Engineer: The target is an S1-like domain-containing protein from Alcanivorax.

Target sequence: MIKSLTLFVLLLCTLNARAQDCQLAIHHSAIAASHRFQLEVSCTGTYNTLTYLLRASRSRHGTTLINSESGKLHIQGDSKKTGDVEIDLLPGDEVLVEARILQACEVLGDTSLRYTHESSPAKTEEDVQ

Starting minibinder: DDEEIEEEVQEIFEENFDPDKISIQYAADEVIANITFFVEDKEEKREIKKRMVELVKKYNGSRLRIDIYIYEGDDYLKFKFIIVFKN

In silico complex, binder last:
């Protein structure tokens, strides 16, 4: 009974991994206060009618700004860079960047990235001592 | 919440049209949406414009102000929506 439960849990984990037919990576770059996020998608096989979604959500002092892009994507067993979302960040801002790839409402892959823009280096008297 | 509003706007355009790109910025009481179609056929462009005007009529009201801007070239049609929520 215990061995069966362990196998069942392991099988569920592998099923979840196999449900994602695409691998997603969010690339982050910055020039001054302008931060750019771009999606890289790699799928096993050929897909003619994919939709990508790339969303950046900035939180600043309890207020939210959302900047997102979605569009069509065609993949033939390789990777593609698609989508471009830019958002201005100040020190202390938090941003959540989310990406999804779908085929007819079915999610084939997703990923996210949390980023807190440049926390000040420790500047307290304790750091000097 | 604000993420739910952005998702609903995106879904409305995807469900009613077949856009090639959707770009949305949402902050405070304002949504700016850019909807792009890669299309060359003039009859198809005309149909998309007609249906887009119908969509605006469906959602425009006393609680919403919707401004629409249309940009067109040989191989594209783009709509910019500025949606302002009152109060």
């Amino acid at each position: 009974m215990i061995k069966s439960l362990t196998l069942f849990v392991l099988l569920l984990c592998t099923l979840n991994a196999r449900a994602q037919d695409c691998q997603l990576a969010i690339h982050h770059s910055a020039i001054a206060a302008s931060h750019r996020f771009q999606l890289e998608v790699s799928c096993t096989g050929t897909y003619n009618t994919l939709t990508y979604l790339l969303r950046a959500s900035r939180s600043r002092h309890g207020t939210t700004l959302i900047n997102s892009e979605s569009g069509k994507l065609h993949i033939q067993g390789d990777s593609k860079k698609t989508g471009d979302v830019e958002i201005d960040l100040l020190p202390g801002d938090e941003v959540l960047v989310e990406a999804r790839i779908l085929q007819a409402c079915e999610v084939l892959g997703d990923t996210s990235l949390r980023y807190t823009h440049e926390s000040s280096p420790a500047k307290t008297e304790e750091d000097v001592q | 919440d604000d993420e739910e509003i952005e998702e609903e706007v995106q879904e409305i355009f995807e469900e009613n049209f077949d856009p090639d790109k959707i770009s949305i910025q949402y902050a405070a009481d304002e949504v700016i949406a850019n909807i792009t179609f890669f299309v060359e056929d003039k009859e198809e462009k005309r149909e998309i414009k007609k249906r887009m005007v119908e969509l605006v009529k469906k959602y425009n009201g006393s609680r919403l102000r919707i401004d629409i801007y249309i940009y067109e070239g040989d191989d594209y049609l783009k709509f910019k929506f500025i949606i302002v929520f009152k109060n």

Analyst: All structures and effects on binding here are computational predictions, not measurements.

Engineer: What does the binder substitution E6H do in the first trial?

Analyst: It is predicted to impair binding. On the binder's first helix, E6 forms a salt bridge with target R55 and packs against target I66 and S68. Histidine keeps the I66 contact and a hydrogen bond to S68, but lacks the negative charge, and the lost bridge probably matters.

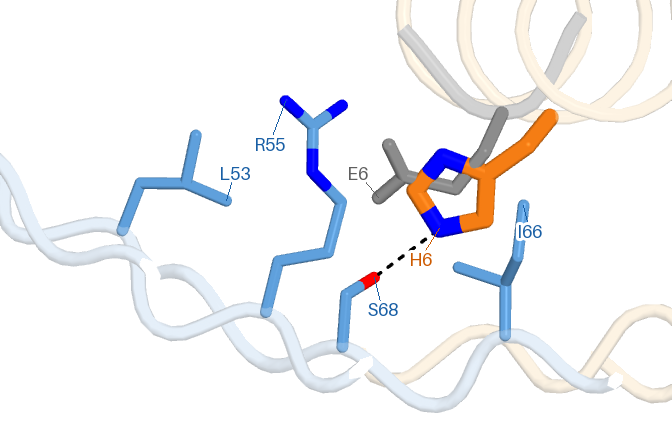
E6H near target L53, R55, I66 and S68, with the old side chain gray, the new one orange and target residues blue. These views use one predicted model apiece and draw its polar contacts as dashes; the text follows the consensus of the predictions, so the two can differ.

Engineer: And A27G, in the binder's first strand?

Analyst: This too is predicted to impair binding. Alanine's methyl group rests against target L65. Glycine gives that up and may loosen the strand, while binder E6 also loses its packing.

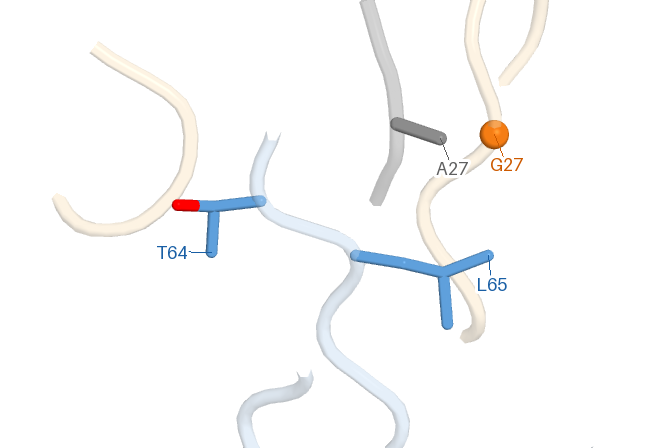
A27G beside target T64 and L65.

Engineer: What about D18I+I22L+G61D?

Analyst: Predicted binding is essentially unchanged, so we keep the starting design. Binder loop residue 18 trades a salt bridge with target K72 for packing against it. Leucine preserves the strand's backbone hydrogen bond to target S70, and loop residue 61 makes no lasting contact either way.

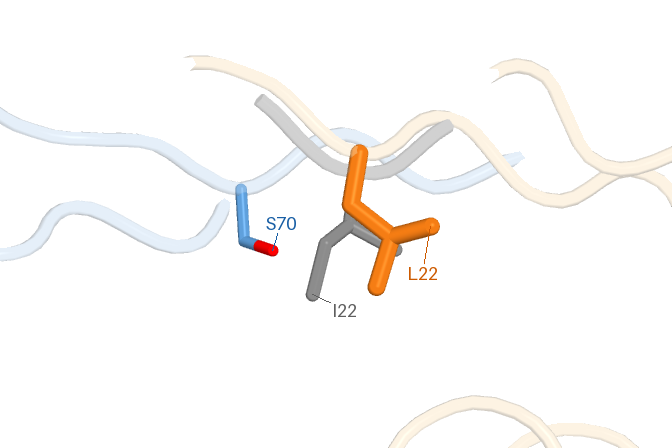
I22L beside target S70.

Engineer: How does E3K+I22F+A27D fare?

Analyst: It is predicted to impair binding severely, with no reliable placement on the target. Lysine should relieve the repulsion between binder E3 and target E98, but phenylalanine might crowd the strand pairing, and aspartate puts a charge where alanine met target L65. Their effects can't be separated.

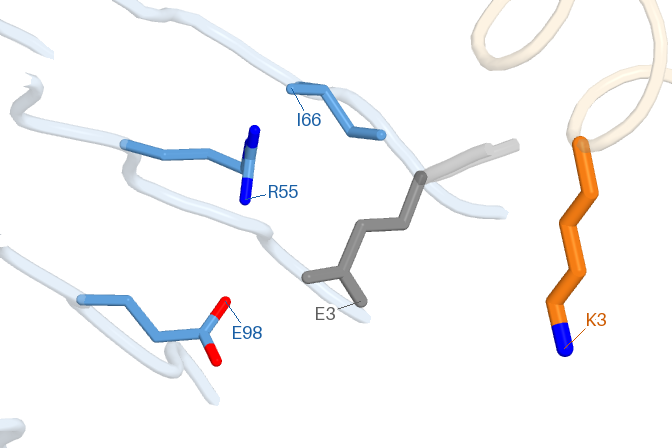
E3K overlaid on the earlier pose, near target R55, I66 and E98.

Engineer: And S23R, on that same strand?

Analyst: It is predicted to improve binding and becomes the best design so far. Serine only grazes target S68 and E69. The long, positive arginine packs along E69, forms a salt bridge with it and hydrogen-bonds to the backbone of target D84. Binder Q25 also gains a hydrogen bond to target N67.

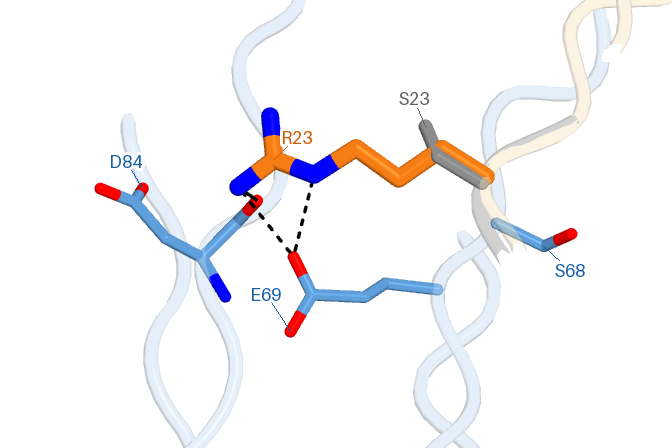
S23R with target S68, E69 and D84.

Engineer: Building on that, what does E14D+R23W do?

Analyst: The pair is predicted to impair binding. Tryptophan loses arginine's salt bridge and hydrogen bond, merely brushing target N67, S68 and E69. That is the likelier cause, although the shorter D14 on the helix also gives up faint contacts with target T51 and S70.

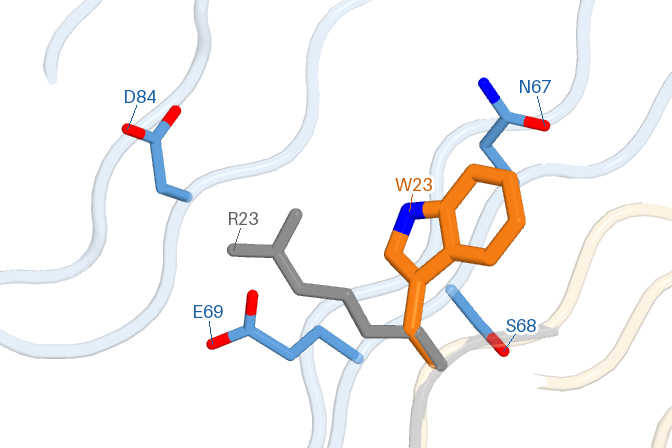
R23W near target N67, S68, E69 and D84.

Engineer: What about D2N+E3N, at the start of the helix?

Analyst: Little change in binding is predicted, so neither is kept. Binder N2 gains a hydrogen bond to target T64's backbone and packs against I66, while N3 removes the like-charge pairing with target E98. These apparent gains bring no clear benefit.

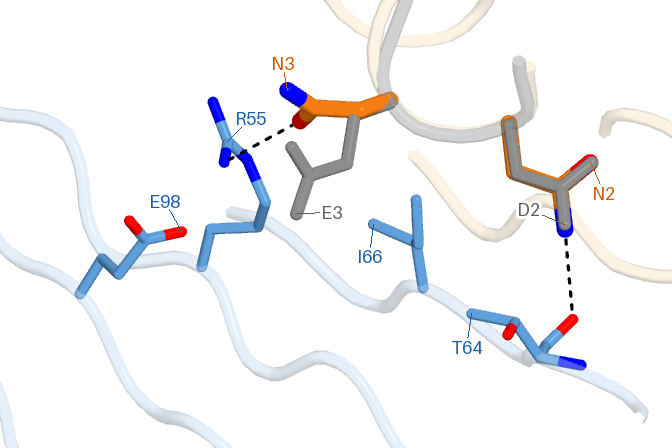
D2N and E3N near target R55, T64, I66 and E98.

Engineer: And Q10T+I22A?

Analyst: Together they are predicted to impair binding sharply, leaving no dependable pose. Binder Q10 only skims target L53 and S70, and I22 bonds to S70 through its backbone. Alanine could still make that bond, so a larger side chain may be needed to support the strand, though threonine could share the blame.

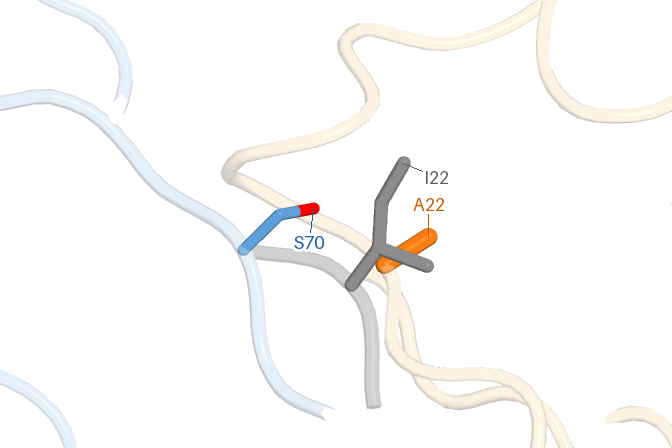
I22A overlaid on the earlier pose, beside target S70.

Engineer: What happens with E14F?

Analyst: Phenylalanine is predicted to impair binding. It finds no stable partner where glutamate lightly touched target T51 and S70, perhaps because that patch is polar. The salt bridge from binder E7 to target R55 also disappears, as does binder Q25's bond to target N67.

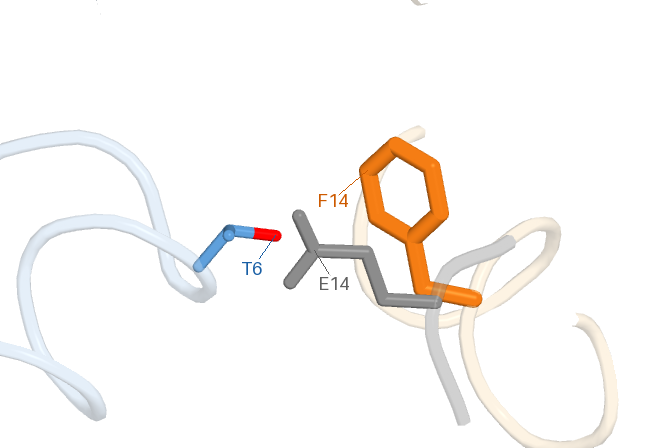
E14F with the old binder overlaid on the new pose, near target T6.

Engineer: How about E3K+E6R+A27G?

Analyst: The combination is predicted to impair binding greatly. Binder K3 and R6 hold no contacts, G27 hardly reaches target L65, and both helix salt bridges to target R55 vanish. Added positive charge plausibly repels R55, but A27G was already unfavorable alone.

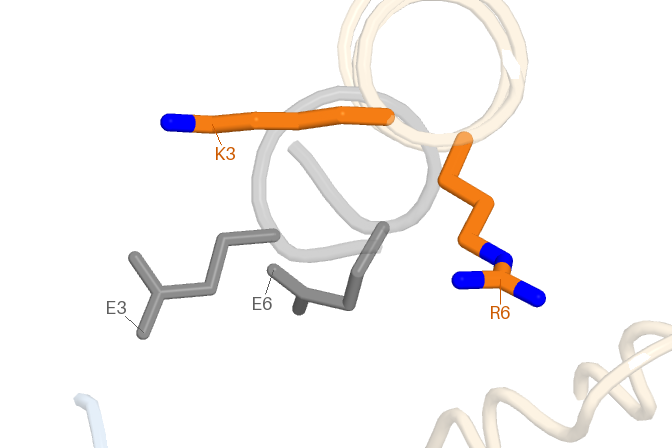
E6R and E3K with the old binder overlaid on the new pose, and no target residue close enough to draw.

Engineer: And I22L+Q25S?

Analyst: These are predicted to improve binding, and both join R23 in the best design so far. The strand keeps its backbone bond to target S70, and the smaller serine still hydrogen-bonds to target N67. On the helix, binder D2 and E3 now pack against target T64 and I66 respectively, and E14 bonds to S70, although binder D20 loses its salt bridge to target K72. The helix may sit better, but neither substitution can be credited alone.

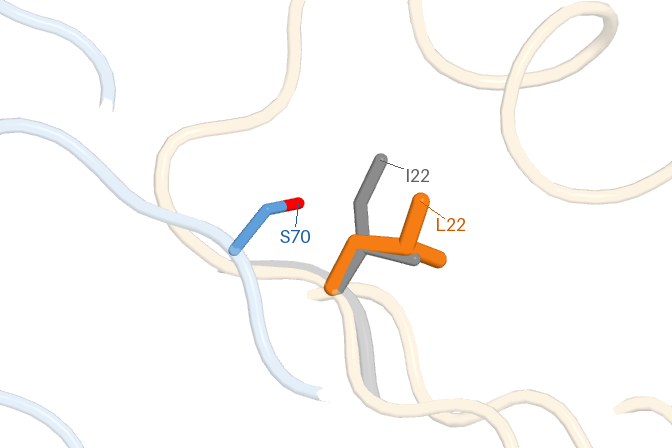
I22L next to target S70.

Engineer: What does E15V+K21L do from there?

Analyst: It is predicted to impair binding, and the binder docks differently. Binder K21 had packed against target E69, an acidic neighbor that should suit lysine, and leucine loses that contact. On the helix, previously uninvolved position 15 now just brushes target R55 and R100.

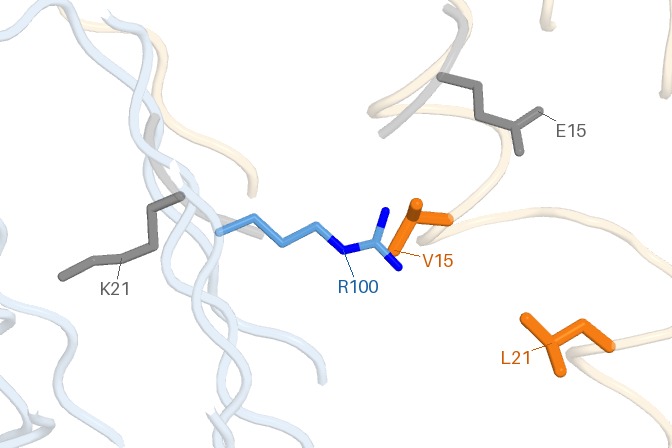
K21L and E15V with the old binder overlaid on the new pose, near target R100.

Engineer: What about E6H on this background?

Analyst: Here it is predicted to impair binding drastically, and no trustworthy pose emerges. Glutamate was bridging to target R55, packing against I66 and bonding to S68. Losing its charge may hurt again, but the contacts don't explain the larger penalty.

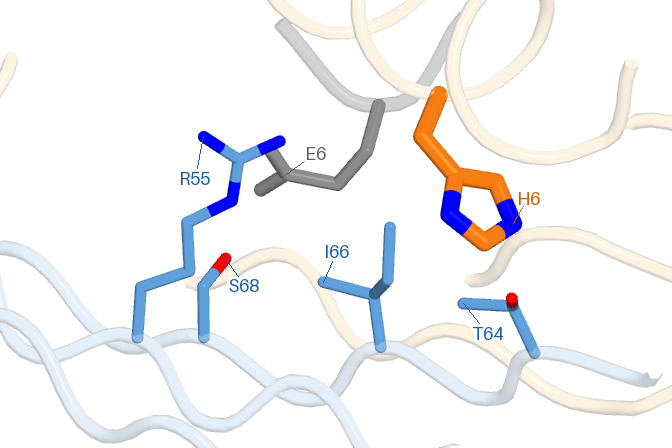
E6H overlaid on the earlier pose, near target R55, T64, I66 and S68.

Engineer: And its neighbor, with E7Q?

Analyst: Predicted binding stays about level, and E7 is retained. Neutral glutamine gives up the salt bridge and packing with target R55, so that bridge seems dispensable while binder E6 remains.

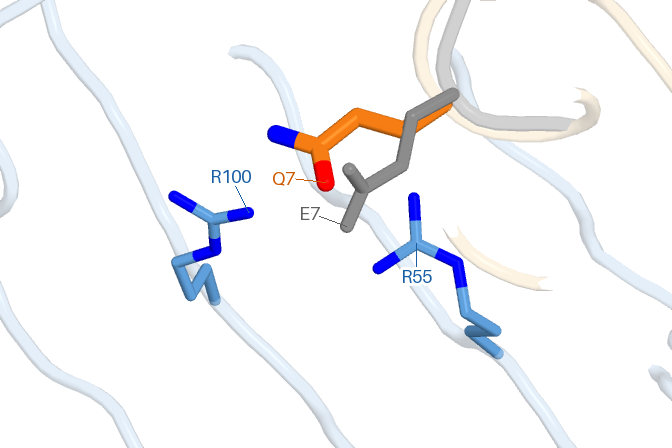
E7Q near target R55 and R100.

Engineer: How does D2F+Q10K+I24R do?

Analyst: It is predicted to impair binding heavily. The pose shifts, and none of the new residues holds a contact. Binder position 2 leaves target T64, position 10 leaves S70, and position 24 loses its backbone bond to S68. A charge replacing the hydrophobic I24 could disrupt strand pairing, though that isn't isolated.

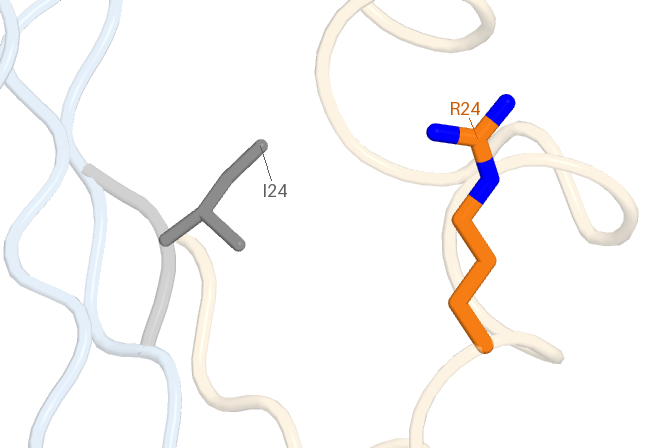
I24R with the old binder overlaid on the new pose, and no target residue within drawing range.

Engineer: What about R23T+Y26I+A27E, all on the strand?

Analyst: This set is predicted to impair binding. Threonine still packs against target E69 but loses the salt bridge and the bond to D84. Isoleucine keeps the backbone bond to target I66 without tyrosine's packing. Binder E27 retains the contact with target L65 and adds a salt bridge to R58, apparently too little to compensate.

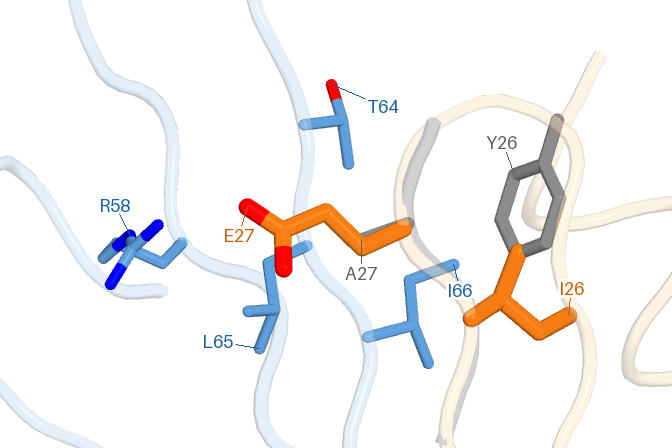
Y26I and A27E near target R58, T64, L65 and I66.

Engineer: And D2F+E6H+Y26V?

Analyst: The trio is predicted to improve binding and becomes the best design so far. Binder F2 extends its packing from target T64 to I66. H6 replaces the salt bridge with a hydrogen bond to target R55, keeps the bond to S68, and packs against both and I66. V26 keeps only its backbone bond to I66. Binder Q10 gains a bond to target S70 and D20 regains its bridge to K72, while A27 loses its packing on L65. Since E6H alone was unfavorable, the smaller valine may make room for histidine and phenylalanine around I66.

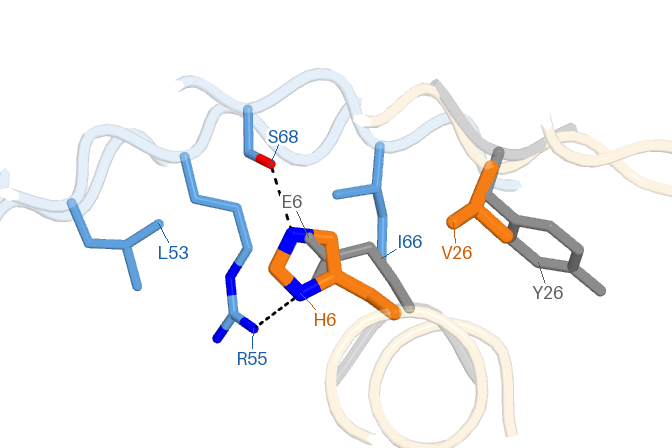
E6H and Y26V with target L53, R55, I66 and S68.

Engineer: Which design is best overall?

Analyst: That one, carrying D2F+E6H+I22L+S23R+Q25S+Y26V. It is predicted to bind far better than the start, with a confidently modelled interface.

Final sequence: DFEEIHEEVQEIFEENFDPDKLRISVAADEVIANITFFVEDKEEKREIKKRMVELVKKYNGSRLRIDIYIYEGDDYLKFKFIIVFKN

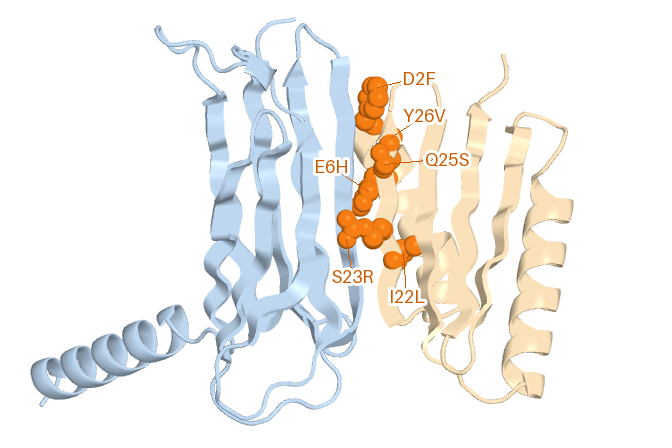
The final complex, with the target pale blue, the binder pale orange and side chains that differ from the start as orange spheres.

Engineer: So what does this target want from a binder?

Analyst: The predictions favor strand pairing, with binder positions 20, 22, 24 and 26 making backbone bonds to target K72, S70, S68 and I66. Along that strand they favor leucine or isoleucine at 22, isoleucine at 24, arginine at 23 for target E69 and D84, and a hydrogen-bonding side chain at 25 for N67. Lysine at 21 sits against E69, and aspartates at 18 and 20 complement K72.

On the helix, position 6 needs to engage target R55 and S68, using glutamate, or histidine when accompanied by F2 and V26. Polar Q10 and E14 serve target S70, while the charges at 2, 3 and 7 seem less important.

The predictions argue against glycine at 27, phenylalanine at 14 and histidine at 6 on its own. Less certainly, because these changes came in combinations, they discourage replacing R23, putting alanine or phenylalanine at 22, adding charge at 24 and facing target R55 with positive residues.